Q: What is the target, and where is the site?

A: It is an acylphosphatase from Acidobacteriota. The site spans two loops and the adjoining strand and helix residues.

Q: The target sequence is: MNIARRFFISGEVQGVGYRFFAQRAAARHQITGYVRNLPDGRVEVWAEGMPANIEGFKKDLATGPRLAIVEKIEEVAVEPTGQYTSFLIER

The starting nanobody is: QLQLVESGGGLVQAGGSLRLSCTASGSADIMGWFRQGPGKEREFVAVIAVGRGRTYYVDSVKGRFTISRDNAKNTLYLQMNSLKSEDTAVYYCAAASEAFGDRDYWGKGTRVTVSS

Computed backbone of the complex, before any changes:
């Protein structure tokens, strides 16, 4: 039923409100998981949800907040854990 | 709260130049320029990543516009050369920072009119 995806977002995506944007998008698409900034300047997102909701969420991630520049999204299929009850901003 | 004040707009002949300025009341992680032409939605023009200094432009202004910043003065610039009538718009300064969460800050805009 639920699937899981791990996304890596490249570009000017840190310092632009991306993590809060992702959290709001996750709420709209009923996605659980987390978002965090990586030391290399990328943003990592772990997403669990229904397949159609993951696709909608991915489209929002590709847009980002208004001042973000999203250059690339890498997507890795992973196994859903069932461990997330919400979508968290990690440090 | 971050405040942004634009200046430098005006009437200019096609082929001419203008330099827009935007003074910020504090620092931001990314700053940029957007514009809204008559009957159009607000569109991206250029951004600068303040720490890294990388710049990004919409294709229609590449080679003609240059975004830059004076960090000591918290001032953002847009040098606009080879102006065309389609550059006529209200130009808005914008800024964001991780410290501001999901909030963007915007100036009130400065009008640029390019006459033929």

How should I read the outcomes?

A: Every structure and outcome reflects a prediction of the interface, not a laboratory measurement. Numbering is sequential along each chain, not an antibody scheme. Each candidate makes substitutions in the working design, the best nanobody so far, and is compared with it.

Q: Binder Arg52 salt-bridges target Glu12, Tyr56 hydrogen-bonds target Glu12 and Glu71, and Glu98 salt-bridges target Arg19. Are R52F, Y56E and E98A neutral together?

A: No, they are predicted to be very detrimental. No reliable complex emerges, plausibly because both salt bridges disappear and an acid faces the target's glutamates.

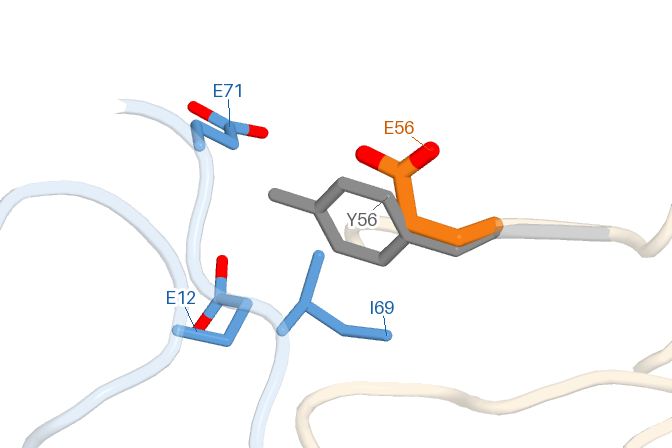
Y56E is overlaid on the earlier pose, old side chain gray and new orange, with target Glu12, Ile69 and Glu71 blue. These views use one predicted model apiece and draw its polar contacts as dashes; the text follows the consensus of the predictions, so the two can differ.

Q: Binder Arg103 has no lasting contact, and Asp104 rests against target Leu67. Would R103T with D104E disrupt binding?

A: No, predicted binding improves, and this becomes the working design. Binder Thr103 also lacks a partner, but Glu104 hydrogen-bonds the backbone of target Arg66, perhaps through its longer reach.

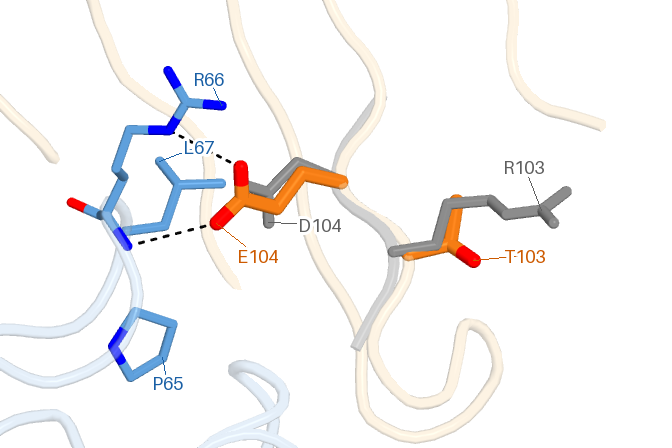
D104E and R103T appear with target Pro65, Arg66 and Leu67.

Q: Binder Asp29 touches target Gly15, Ile30 meets target Val16 and Leu67, and Ala49 meets target Glu12. Is binding diminished with D29G, I30A and A49F?

A: No, modelled binding is enhanced, and all three carry forward. Binder positions 29 and 30 now only graze their partners, while Phe49 spreads across target Glu12, Val16, Leu67 and Ile69. Covering that largely hydrophobic patch probably outweighs the losses.

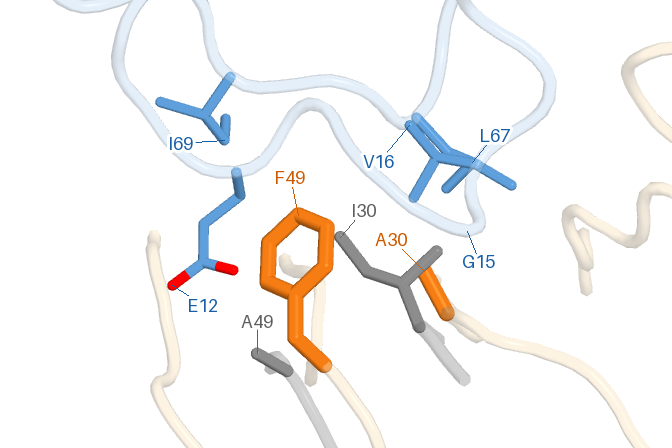
A49F and I30A appear with target Glu12, Val16, Leu67 and Ile69.

Q: Binder Val47 touches target Leu67 and Ile69, Arg54 salt-bridges target Glu12 and Glu71, and Tyr56 hydrogen-bonds the latter. Are V47I, R54D and Y56H neutral together?

A: No, they are computed to be detrimental. Binder Ile47 keeps only target Leu67, and His56 only target Ile69. Binder Asp54 sits near target Glu12, so repulsion likely replaces attraction.

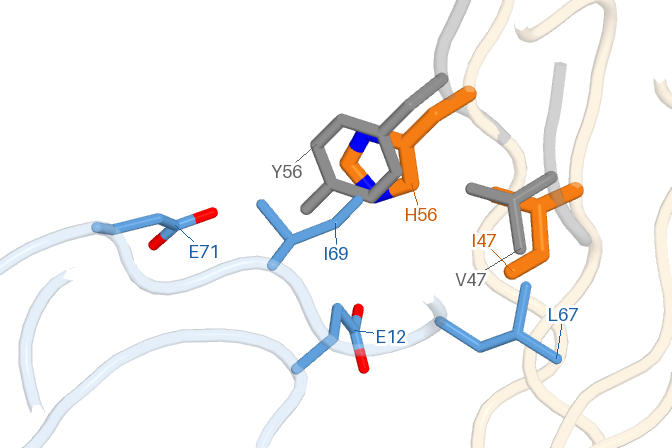
Y56H and V47I appear with target Glu12, Leu67, Ile69 and Glu71.

Q: Binder Met31 grazes target Leu67, Phe49 covers the hydrophobic patch, and Arg54 pairs with the target's glutamates. Would M31L, F49V and R54T disrupt binding?

A: Yes, predicted binding weakens. Binder Leu31 still grazes its neighbour, Val49 reaches only target Glu12, and Thr54 hardly meets it. Lost hydrophobic cover and charge pairing could both contribute.

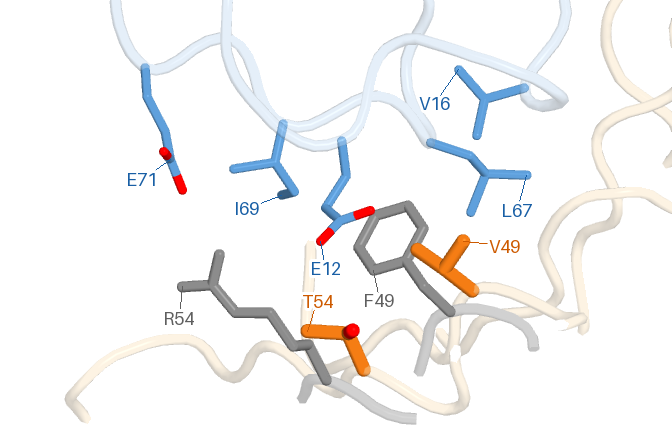
F49V and R54T appear with target Glu12, Val16, Leu67, Ile69 and Glu71.

Q: Binder Ala94 lies against target Leu67, which binder Ala95 only brushes. Is binding diminished with A94V and A95D?

A: Yes, greatly, in the prediction. The nanobody has no dependable placement. Valine may crowd the interface, and aspartate may put a charge in the nanobody's core.

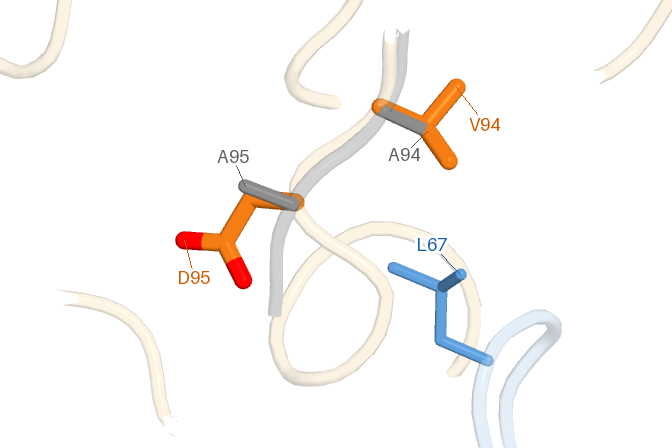
A94V and A95D are overlaid on the earlier pose beside target Leu67.

Q: Binder Ala28 has no regular partner, while Phe49 and Ala96 both contact target Val16 and Leu67. Are A28T, F49I and A96I neutral together?

A: No, expected binding falls sharply. The binding mode is uncertain, but branched isoleucines may fit poorly where a flat ring and a methyl group share the patch.

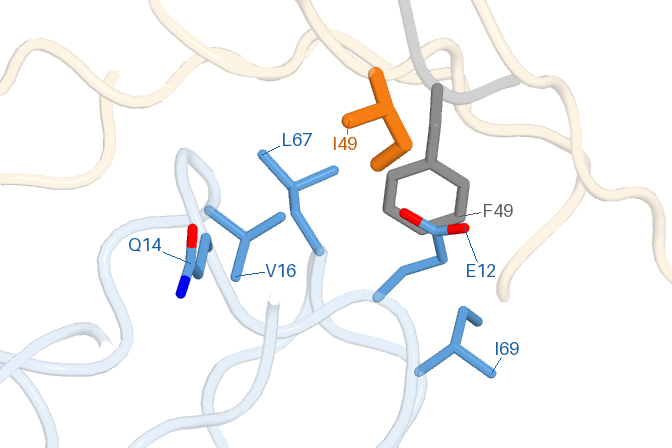
F49I appears with target Glu12, Val16, Leu67 and Ile69.

Q: Binder Thr103 now touches target Gly17 and Phe21, and Glu104 leans on target Arg66. Would T103R with E104D disrupt binding?

A: Yes, this reversion lowers modelled binding. Binder Asp104 hydrogen-bonds the backbone of target Arg66, but Arg103 finds no stable partner. Threonine with glutamate again seems the better fit, though neither is tested alone.

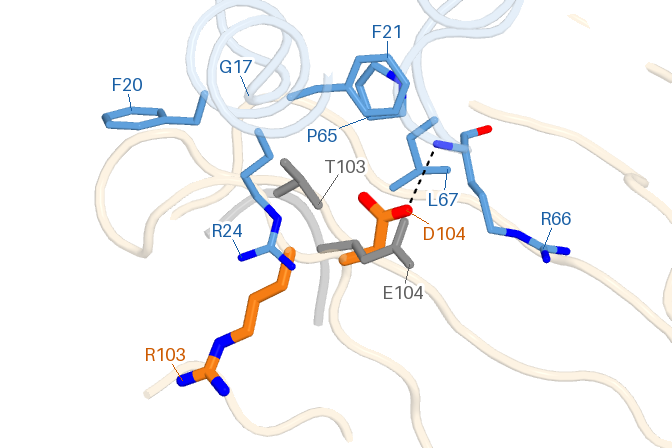
T103R and E104D appear with target Gly17, Phe20, Phe21 and Arg66.

Q: Binder Ala28 makes no persistent contact, and Gly29 skims target Gly15. Is binding diminished with A28T and G29D?

A: No, predicted binding is about the same, and the working design stays. Binder Asp29 settles against target Gly15 and Glu98 gains a hydrogen bond to target Asn37, while binder Val47, Phe49 and Ala96 lose contact with target Leu67. Gains and losses may cancel.

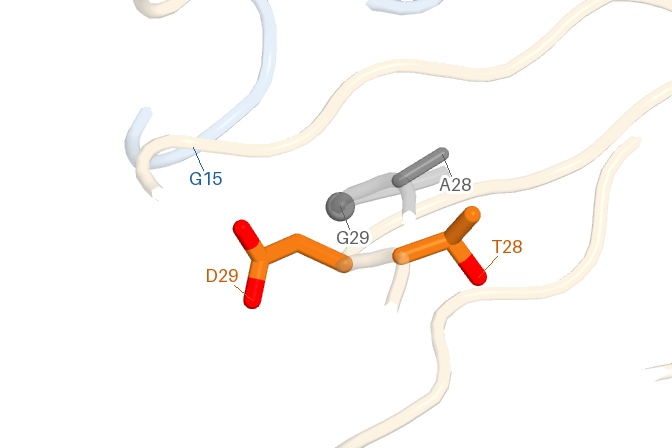
G29D and A28T appear with target Gly15.

Q: Binder Gly32 brushes target Leu67, while Arg54 and Tyr56 engage target Glu12 and Glu71. Are G32V, R54Y and Y56F neutral together?

A: No, they are computed to be strongly detrimental, leaving no trustworthy arrangement. Removing the positive charge and position 56's hydroxyl probably deprives the glutamates of partners, and valine may add crowding.

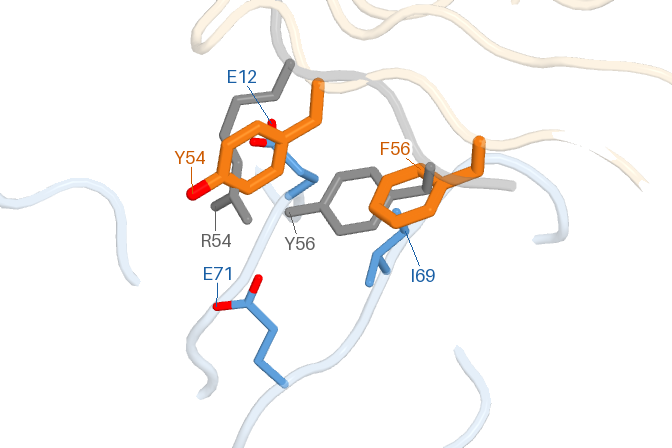
Y56F and R54Y appear with target Glu12, Ile69 and Glu71.

Q: Binder Gly29 skims target Gly15, Phe49 covers the patch, and Glu104 meets target Arg66. Would G29I, F49Y and E104R disrupt binding?

A: Yes, severe disruption is predicted, with no clear docking geometry. Binder Arg104 might repel target Arg66, and tyrosine's hydroxyl might be costly to bury.

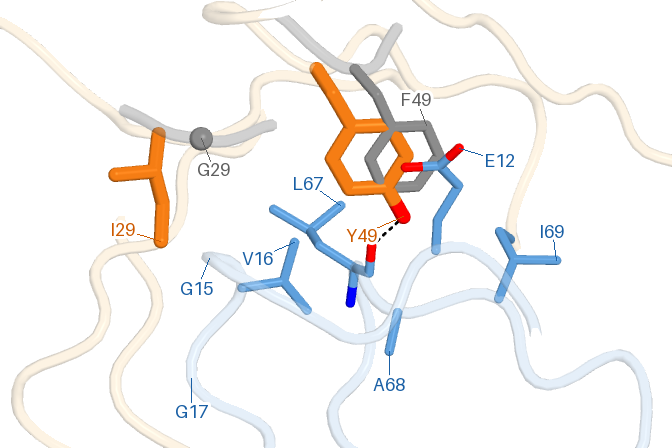
F49Y and G29I appear with target Glu12, Gly15, Val16, Leu67 and Ile69.

Q: Binder Gly29 and Gly32 lightly touch target Gly15 and Leu67 respectively, and binder Asp102 has no consistent partner. Is binding diminished with G29P, G32P and D102L?

A: Yes, modelled binding is far weaker, and no convincing complex forms. Replacing flexible glycines with prolines may distort the nanobody's backbone.

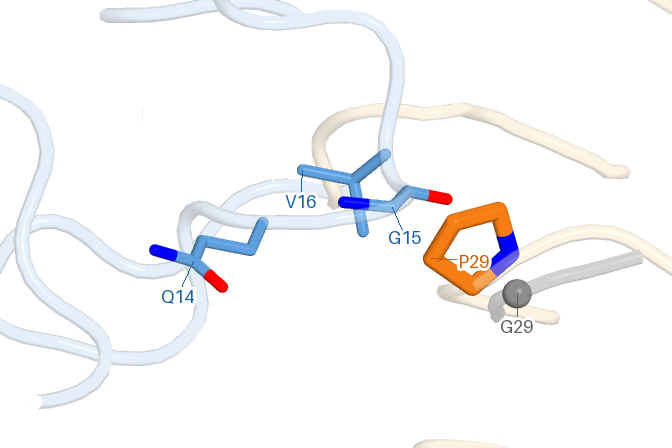
G29P is overlaid on the earlier pose beside target Gln14, Gly15 and Val16.

Q: Binder Gly29 grazes target Gly15, and Val47 sits against target Leu67 and Ile69. Is G29L with V47T a neutral change?

A: No, it is predicted to be detrimental. Binder Leu29 still only grazes, Thr47 scarcely reaches either partner, and Phe49 loses target Leu67. Threonine resembles valine in shape, so its polarity is a likely cause.

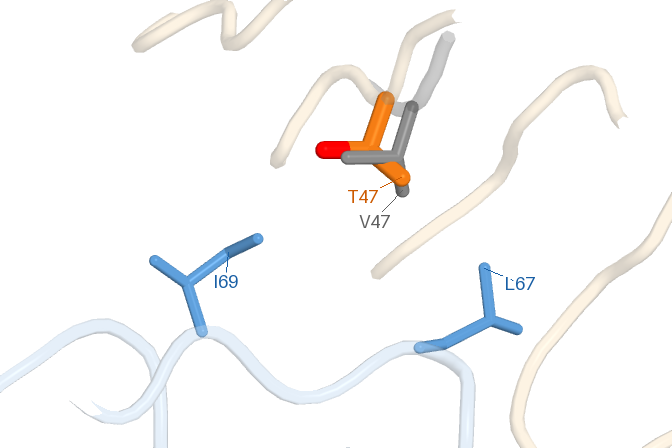
V47T appears with target Leu67 and Ile69.

Q: Binder Gly32 brushes target Leu67, Gly101's backbone hydrogen-bonds target Arg24, and binder Asp102 lacks a lasting contact. Would G32L, G101L and D102G disrupt binding?

A: Yes, expected binding drops steeply, and the placement is unresolved. Leucine may not fit at position 32, and moving a glycine may reshape the binder's loop.

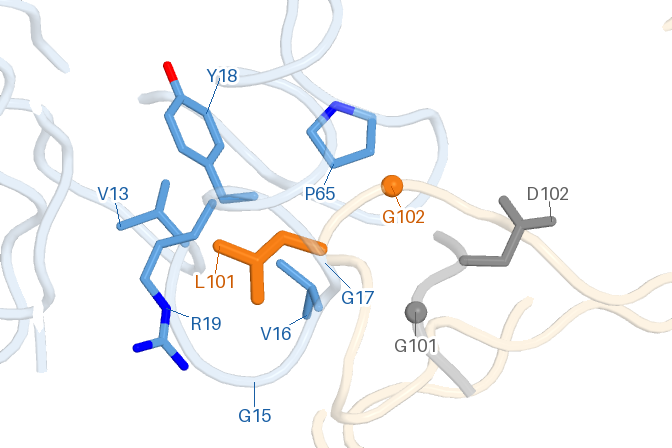
G101L and D102G are overlaid on the earlier pose near target Gly17, Tyr18 and Arg19.

Q: Target Leu67 is brushed by binder Gly32 and met more firmly by binder Ala94. Is binding diminished with G32M and A94V?

A: Yes, computed binding is greatly diminished, without a credible complex. Both substitutions add bulk, which suggests that target Leu67 needs the room these small residues leave.

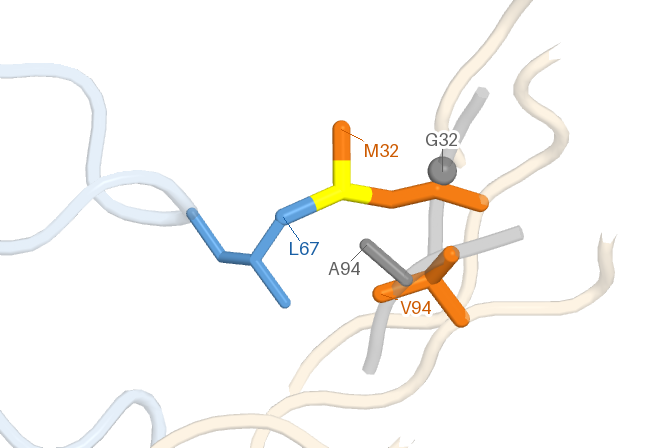
G32M and A94V appear with target Leu67.

Q: Binder Val50, Gly51 and Arg52 hold no regular target contact in the working design. Are V50I, G51A and R52S neutral together?

A: No, they are predicted to be beneficial, and they are kept. Binder Ser52 hydrogen-bonds target Glu12 and Phe49 gains target Ala68, although binder Gly101 loses its bond to target Arg24. Binder Ile50 and Ala51 stay unengaged. The new hydrogen bond may help, as may a change in loop shape.

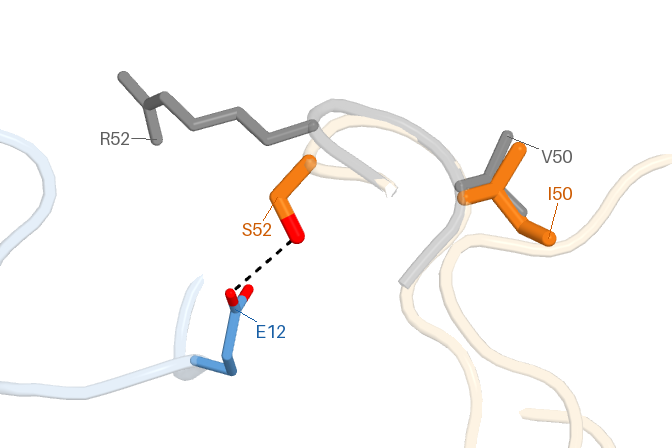
R52S and V50I appear with target Glu12.

Q: Which design is best overall?

A: The one carrying D29G, I30A, A49F, V50I, G51A, R52S, R103T and D104E, which is predicted to bind far better than the start and has a confidently modelled interface.

Its sequence is: QLQLVESGGGLVQAGGSLRLSCTASGSAGAMGWFRQGPGKEREFVAVIFIASGRTYYVDSVKGRFTISRDNAKNTLYLQMNSLKSEDTAVYYCAAASEAFGDTEYWGKGTRVTVSS

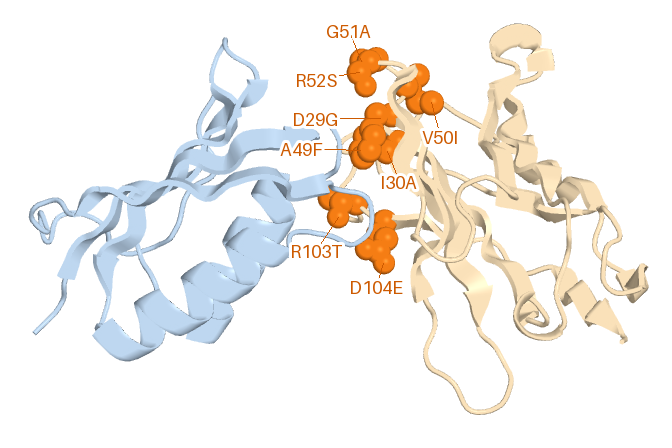
The final complex shows the target pale blue and the binder pale orange, with side chains changed from the start as orange spheres.

Q: What does this target want from a binder?

A: The predictions favor hydrophobic cover for target Val16, Leu67 and Ile69. The binder supplies it with phenylalanine at 49, supported by a nonpolar valine at 47 and small residues at 32, 94 and 96.

Around that patch, they favor complementary polar groups: binder Ser52, Arg54 and Tyr56 facing target Glu12 and Glu71, binder Glu98 pairing with target Arg19, and binder Glu104 pairing with target Arg66. Binder Phe34 and Trp106 also lie against that arginine, and the compact binder Thr103 rests on target Gly17 and Phe20.

They disfavor crowding target Leu67, shrinking the side chain at 49, placing like charges opposite each other, and putting prolines at 29 and 32. Every candidate combines substitutions, so these preferences for individual positions remain inferences.